# Substitutions in a nanobody against a cyclophilin-like domain

The target was a cyclophilin-like domain-containing protein from Pseudomonadota.

Target sequence: MQIAVKFDDQTIIAELEDNATSRDLLAQLPLTLSFEDYHATEKIAYPPRKLATSEAPDGYDPSVGTIAYYAPWGNIALFYKDFGYSKSLVNLGRIVSGLDALAKARTFKATVERVTD

Starting nanobody, numbered sequentially along the chain: DVQLVESGGGLVQAGGSLRLSCAASGFTFSDSFMYWGRQAPGKGREWVSGINWDGDDKAYASSVKGRFTISRDNAKNTLYLQMNNLKPEDTALYYCAKIVLVYVDGVWYRGQDYWGQGTQVTVSS

A model of the two together, with the target as the first chain:
């Protein structure tokens, strides 16, 4: 399951985990979201509908390239630096290309869409 | 208009308990992500606890975990914070807040959060 995050002339490709939370994200796509930098470790955006988290683990320790969902605020997060263990953070998958473009970006508007075969 | 009205603050001795309430109006409460924050004298605002729209997911700052419990009653449009084993360092103005999503020119953004005016909690030694 792959998604693309497209902004300006850049494309970030990510591989999603096959779980209920990731499937709820896919069900909302395509979306155009505003991504903003958070703590100089991640870019975050807010999908308009919540993602299911009832079967997710208690938390997650994200690494560079992790895509995650922070359940209490309903945001997706694209990590470009390591961050510590976070309760209620749900792993959605990882970035497979475009990480440098993500790290260099500031606030940006991006279309998030499924990658078709 | 969005309104958030906190109540339940007061003076309490260390080790004591308080239950804060936040009455919400002017929006669909059951569709909202909510949180409690606090501001101690001379300090910046500190996030305390958050909760998703149906209450299935809750998060706490490390300083309050195990002592505070966030909850919501969507039928009454009310957010709660149960505070147990209170310490003098918990003294602050406590406010509830609503995360806002806005849709402008085909793009979803997080807008400016709405905050209530707060309720004072004072913990004496």
């Amino acid at each position: 399951m792959q998604i693309a995050v497209k902004f300006d002339d850049q494309t970030i490709i990510a591989e999603l985990e096959d779980n209920a939370t990731s499937r709820d994200l896919l069900a909302q796509l395509p979306l155009t979201l505003s991504f903003e930098d958070y703590h100089a470790t991640e870019k975050i955006a807010y999908p308009p509908r919540k993602l299911a988290t009832s079967e997710a683990p208690d938390g997650y320790d994200p690494s560079v390239g992790t895509i995650a969902y922070y359940a209490p605020w309903g945001n997706i997060a694209l990590f470009y630096k390591d961050f510590g263990y976070s309760k209620s953070l749900v792993n959605l998958g990882r970035i497979v290309s475009g990480l440098d473009a993500l790290a260099k970006a500031r606030t940006f508007k991006a279309t998030v869409e499924r990658v078709t075969d | 208009d969005v309104q958030l009205v906190e109540s339940g603050g007061g003076l309490v001795q260390a080790g004591g308990s308080l239950r804060l309430s936040c009455a919400a109006s002017g929006f669909t409460f059951s569709d909202s992500f909510m949180y409690w924050g606090r501001q101690a004298p001379g300090k910046g605002r500190e996030w305390v606890s958050g909760i998703n729209w149906d209450g299935d997911d809750k998060a706490y700052a490390s300083s309050v975990k195990g002592r505070f419990t966030i909850s919501r009653d969507n039928a009454k449009n009310t957010l709660y914070l149960q505070m147990n084993n209170l310490k003098p360092e918990d003294t602050a103005l406590y406010y509830c807040a609503k995360i806002v999503l806005v849709y402008v020119d085909g793009v979803w953004y997080r807008g400016q959060d709405y905050w209530g005016q707060g309720t004072q909690v004072t913990v004496s030694s």

All structures and binding outcomes described here were computed, and none was checked by experiment.

## 1. Asp56Asn

The verdict on Asp56Asn, in the binder's CDR2, was improved predicted binding. Neither the aspartate nor the asparagine held a consistent contact with the target, so the contacts did not explain why removing this negative charge helped. The variant became the working design.

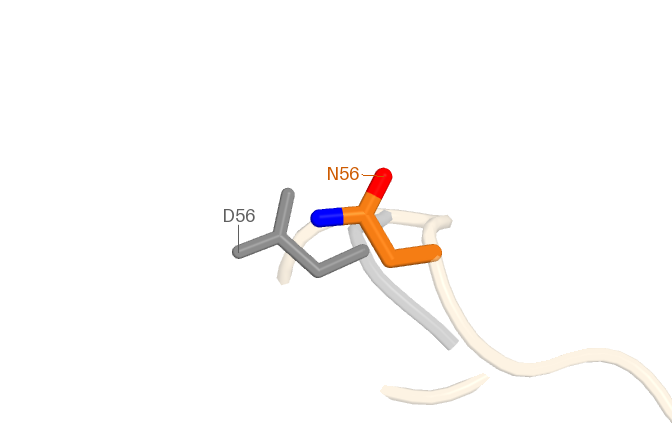
Asp56Asn, with no target residue near enough to draw; close-ups show the old side chain in gray, the new one in orange and target residues in blue. Dashes in these pictures mark polar contacts in a single prediction; the text follows the consensus of the predictions, so the two can differ.

## 2. Trp108Tyr

In the Trp108Tyr variant, predicted recognition of the target was poorer than in the working design. This CDR3 tryptophan formed backbone-to-backbone hydrogen bonds with target Thr32 and Ser34 and lay against Leu33 and Pro48. Tyrosine kept these contacts and added target Leu31, while binder Arg110 reached target Trp73. No lost contact explained the decline, though the larger indole may have covered this nonpolar patch better. Trp108 was retained.

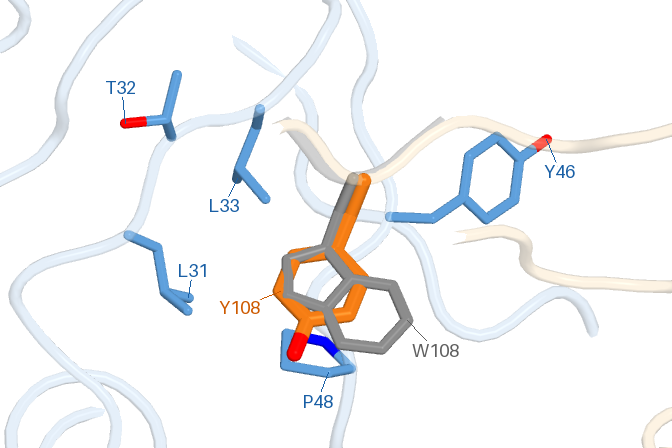
Trp108Tyr beside target Leu31, Thr32, Leu33, Tyr46 and Pro48.

## 3. Ile99Ser and Trp108Tyr

Set against the working design, a variant carrying Ile99Ser and Trp108Tyr in CDR3 showed far inferior predicted binding. It could not be placed reliably on the target and was discarded. Since Trp108Tyr alone had done less harm, the serine probably added to the damage, perhaps by removing the hydrophobic contact between binder Ile99 and target Trp73.

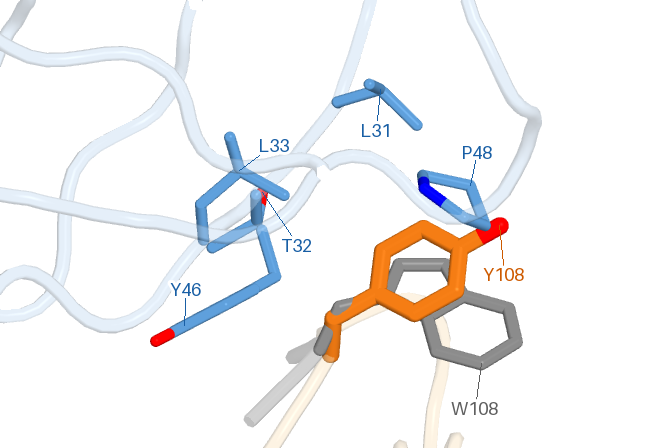
Trp108Tyr, with the variant laid onto the earlier design's pose, near target Leu31, Thr32, Leu33 and Pro48.

## 4. Asp57Leu and Tyr109Arg

For Asp57Leu with Tyr109Arg, the computed verdict was improved binding. In CDR2, Asp57 had hydrogen-bonded to target Thr53 and touched Ala71 and Pro72; leucine instead rested against target Thr53, Ala71 and Ser88. Binder Asn52 took up a hydrogen bond to target Thr53, and both it and binder Phe33 met target Ala71, while framework Trp47 left target Trp73.

In CDR3, Arg109 only grazed target Ser34, against which the tyrosine had packed. Better nonpolar packing around target Ala71 was a plausible cause, but neither substitution was tested alone. Both were carried forward.

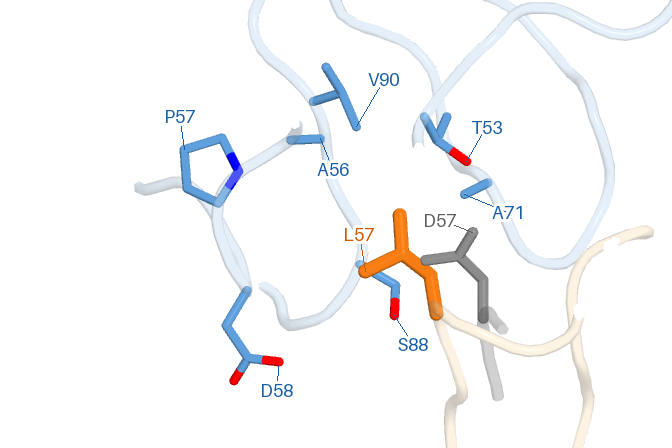
Asp57Leu among target Thr53, Pro57, Asp58, Ala71 and Ser88.

## 5. Ser30Ala and Ile99Met

With Ser30Ala and Ile99Met, modelled recognition of the target was poorer than in the working design. CDR1 position 30 only brushed target Lys50, whether as serine or alanine. Met99 kept the contact with target Trp73 and extended to Tyr46, and binder Trp47 returned to target Trp73. However, binder Phe33 and Asn52 left target Ala71, and binder Trp53 lost its hydrogen bond to the backbone of target Leu51. The longer methionine may have shifted the fit, although its effect was not isolated. Neither substitution was kept.

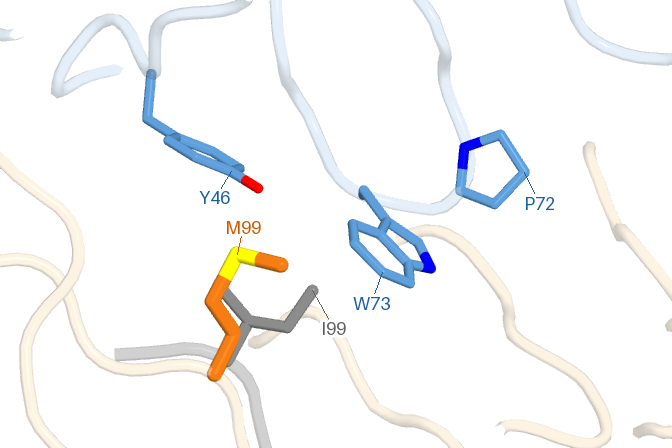
Ile99Met beside target Tyr46, Pro72 and Trp73.

## 6. Asn52His

The Asn52His variant was compared with the working design, and its predicted binding was superior. The CDR2 asparagine had hydrogen-bonded to target Thr53 and touched Ala71. Histidine settled against target Thr53, Tyr69 and Ala71, with hydrogen bonds to Tyr69 and the Leu51 backbone.

A ring offering both a packing surface and polar nitrogens appeared to suit this partly polar site. That seemingly outweighed the loss of binder Phe33's contacts with target Lys50 and Ala71, and of binder Asn56's hydrogen bond to the target Thr53 backbone. His52 joined the working design.

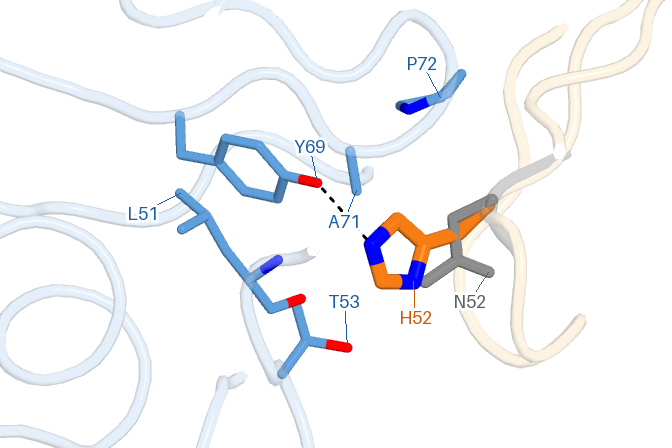
Asn52His among target Leu51, Thr53, Tyr69, Ala71 and Pro72.

## 7. Leu101Tyr

The verdict on Leu101Tyr was greatly reduced predicted binding. The CDR3 leucine had leaned on target Tyr46. Tyrosine did so too, while also meeting target Pro47 and Pro48 and hydrogen-bonding to the backbone of Trp73 and Gly74. These added contacts did not account for the result; crowding by the ring, or the cost of burying its hydroxyl, may have contributed. Leu101 stayed.

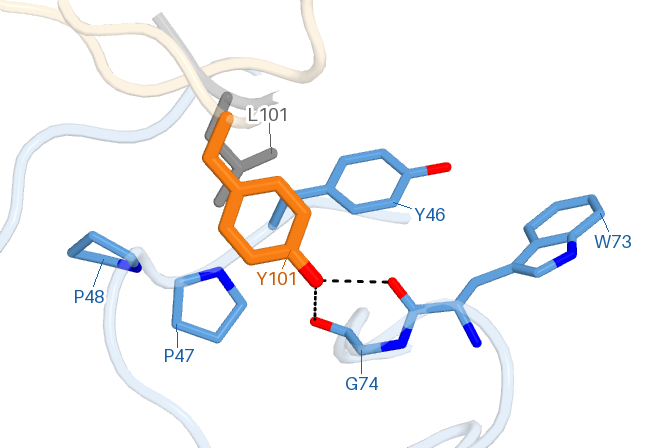
Leu101Tyr near target Tyr46, Pro47, Pro48, Trp73 and Gly74.

## 8. Leu57Asn

In the Leu57Asn variant, recognition of the target was predicted to be far poorer. Asparagine kept the leucine's contact with target Ala71 but gave up Thr53 and Ser88, and binder His52 no longer packed against target Tyr69. A new hydrogen bond from binder Asp54 to target Thr53 and a contact between binder Leu101 and target Pro48 did not compensate. As the two side chains are similar in size, the result suggested a preference for nonpolar character. Leu57 was retained.

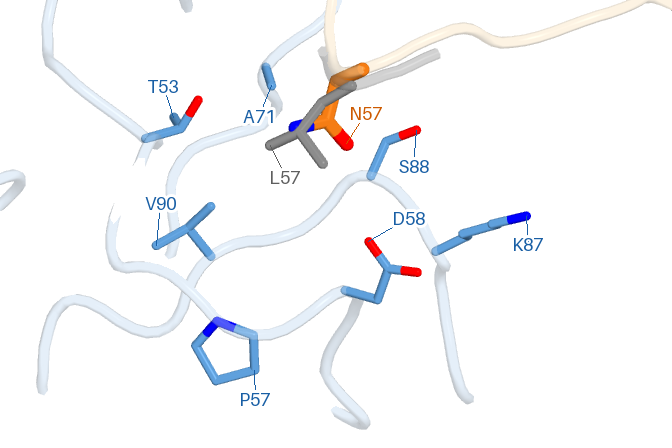
Leu57Asn near target Thr53, Ala71, Lys87, Ser88 and Val90.

## 9. Asp31Ser and His52Leu

Against the working design, the variant with Asp31Ser and His52Leu was far inferior in computed binding. No dependable bound arrangement emerged. Serine could not supply the salt bridge that CDR1 Asp31 had made with target Lys50, and a leucine side chain could not replace the hydrogen bonds from His52 to target Leu51 and Tyr69. Either loss, or both, could have been responsible, and the pair was dropped.

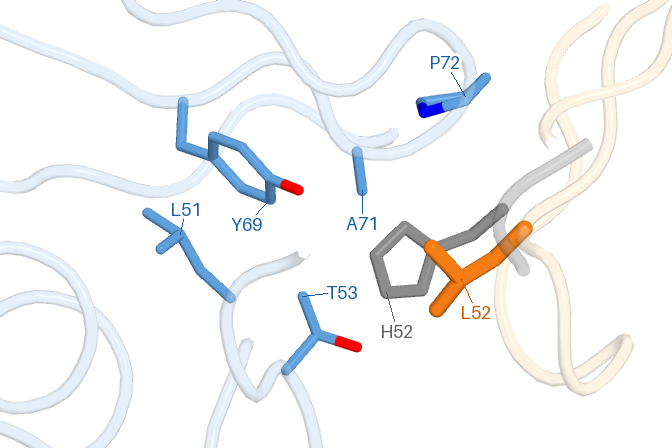
His52Leu with target Leu51, Thr53, Tyr69, Ala71 and Pro72.

## 10. Trp53Gln and Val107Thr

For Trp53Gln with Val107Thr, the prediction was sharply reduced binding. In CDR3, threonine preserved the valine's contacts with target Thr32, Leu33, Ser34 and Lys109, though it brought a hydroxyl in place of a methyl group. In CDR2, glutamine still touched target Lys50 but lacked the tryptophan's hydrogen bond to the Leu51 backbone.

Binder Asp31 lost its packing and salt bridge with target Lys50, and binder His52 its hydrogen bond to target Tyr69. Binder Phe33 gained target Pro72, while framework Lys65 approached the like charge of target Lys87. The losses clustered around binder position 53, implicating it without clearing Thr107. Neither substitution was adopted.

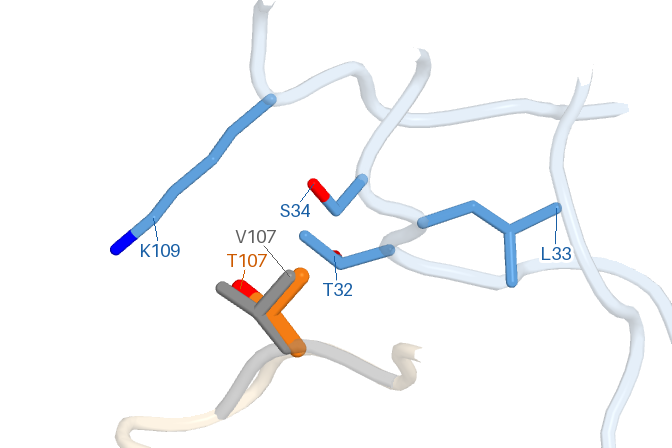
Val107Thr against target Thr32, Leu33, Ser34 and Lys109.

## 11. Trp53Ile and Trp108Leu

With Trp53Ile and Trp108Leu, predicted recognition fell far below that of the working design. The variant had no reliable placement from which to read new contacts. Smaller aliphatic side chains probably could not replace the broad rings that had met target Lys50 in one region and target Leu33 and Pro48 in the other. Their separate effects were unresolved, and both tryptophans remained.

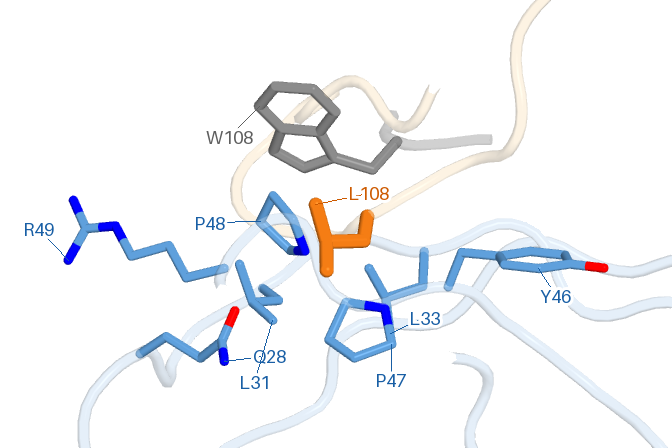
Trp108Leu, with the variant superimposed on the earlier design's pose, near target Leu31, Leu33, Tyr46 and Pro48.

## 12. Trp53Tyr and Trp108Tyr

When the variant with Trp53Tyr and Trp108Tyr was set against the working design, its modelled binding was far inferior. Tyr108 made the same contacts as in trial 2. Tyr53 stayed against target Lys50 but lost the hydrogen bond to the Leu51 backbone. Binder Phe33 replaced Asp31 in packing against target Lys50, and binder His52 disengaged from target Tyr69. Aromatic character alone thus seemed insufficient at this pair of positions, and the working design was unchanged.

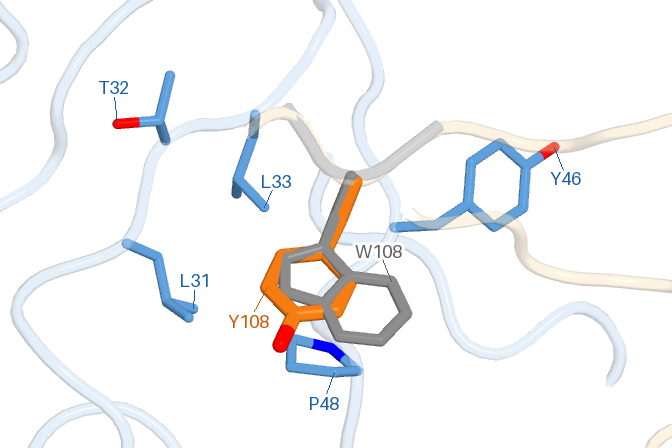
Trp108Tyr with target Leu31, Thr32, Leu33, Tyr46 and Pro48.

## 13. Leu57Arg

The computed verdict on Leu57Arg was much weaker binding. Arginine kept the contacts with target Ala71 and Ser88, and traded packing against Thr53 for hydrogen bonds to the backbone of target Thr53, Ala56 and Pro57. Binder His52 lost both its packing and its hydrogen bond with target Tyr69. As with asparagine, a polar replacement appeared to unsettle the nearby histidine, and Leu57 was kept.

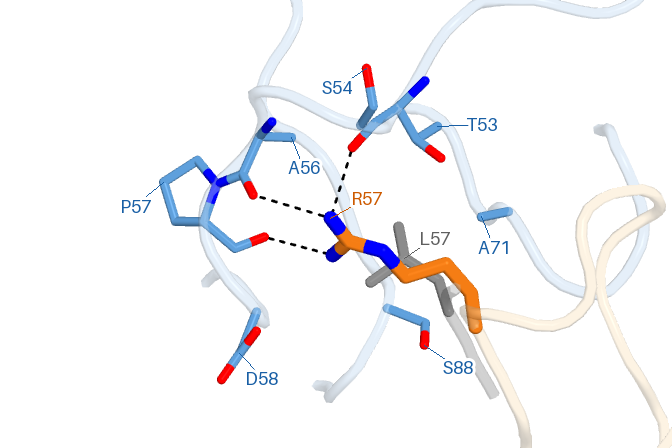
Leu57Arg among target Thr53, Ala56, Pro57, Ala71 and Ser88.

## 14. Ile99Lys

In the Ile99Lys variant, expected recognition of the target was far poorer than in the working design. Lysine touched target Tyr46 and hydrogen-bonded to the Trp73 backbone, but abandoned the isoleucine's packing against that tryptophan. Binder Asp31 also stopped packing against target Lys50. Placing a charge beside these aromatic residues probably cost more than the hydrogen bond returned. Ile99 stayed.

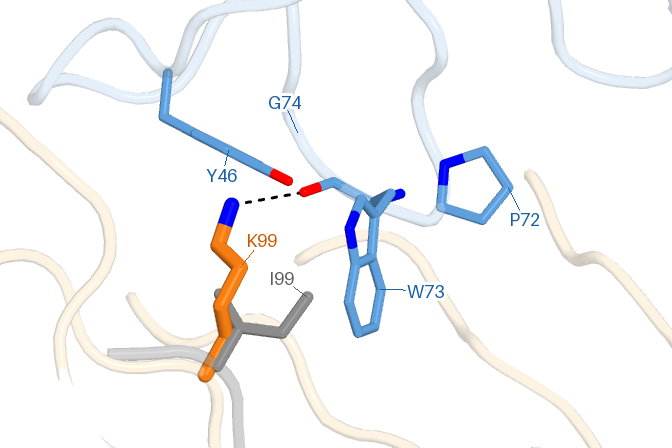
Ile99Lys near target Tyr46, Pro72, Trp73 and Gly74.

## 15. Lys58Asn and Gly106Ser

Compared with the working design, the variant with Lys58Asn and Gly106Ser had superior predicted binding. CDR2 position 58 kept its backbone hydrogen bond to target Ser88, and the asparagine also bonded to target Lys87 through both backbone and side chain. CDR3 position 106 only skimmed target Thr32 before and after. The new bonds, and the removal of a positive charge near target Lys87, offered a likely explanation, but the substitutions were not separated. Both were adopted.

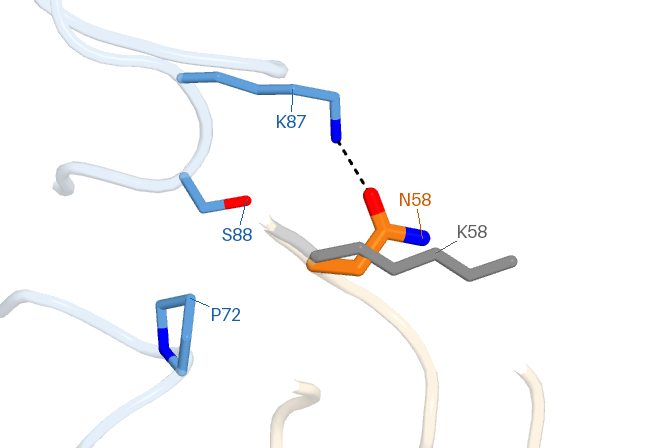
Lys58Asn beside target Pro72, Lys87 and Ser88.

## Final design

The best design came from trial 15 and carried Asn52His, Asp56Asn, Asp57Leu, Lys58Asn, Gly106Ser and Tyr109Arg. Its interface was modelled with confidence, and its predicted binding was far better than that of the starting nanobody.

Final sequence: DVQLVESGGGLVQAGGSLRLSCAASGFTFSDSFMYWGRQAPGKGREWVSGIHWDGNLNAYASSVKGRFTISRDNAKNTLYLQMNNLKPEDTALYYCAKIVLVYVDSVWRRGQDYWGQGTQVTVSS

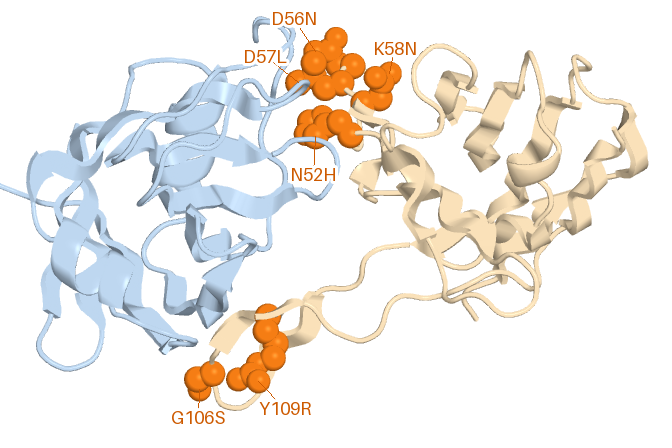
The final complex, with the target in pale blue, the binder in pale orange and side chains that differ from the start as orange spheres.

## What the predictions favored

In CDR2, the predictions favored a hydrogen-bonding ring, His52, against target Leu51, Thr53 and Tyr69, and a nonpolar Leu57 against target Thr53, Ala71 and Ser88. Neutral asparagine was preferred at binder position 56 and, as part of a pair, at 58. Binder Trp53 and the acidic Asp31 engaged target Lys50 and appeared worth preserving, although they were changed only alongside other residues.

In CDR3, the favored side chains were hydrophobic: Ile99 on target Trp73, Leu101 on target Tyr46, and Val107 and Trp108 along the target strand from Thr32 to Ser34, with which the tryptophan's backbone paired.

The predictions argued against polar or charged residues at binder positions 57 and 99, tyrosine at 101, and smaller replacements for the two interface tryptophans. Extra contacts were not a dependable sign of better predicted binding, particularly when existing ones around target Lys50, Leu51 and Tyr69 were lost.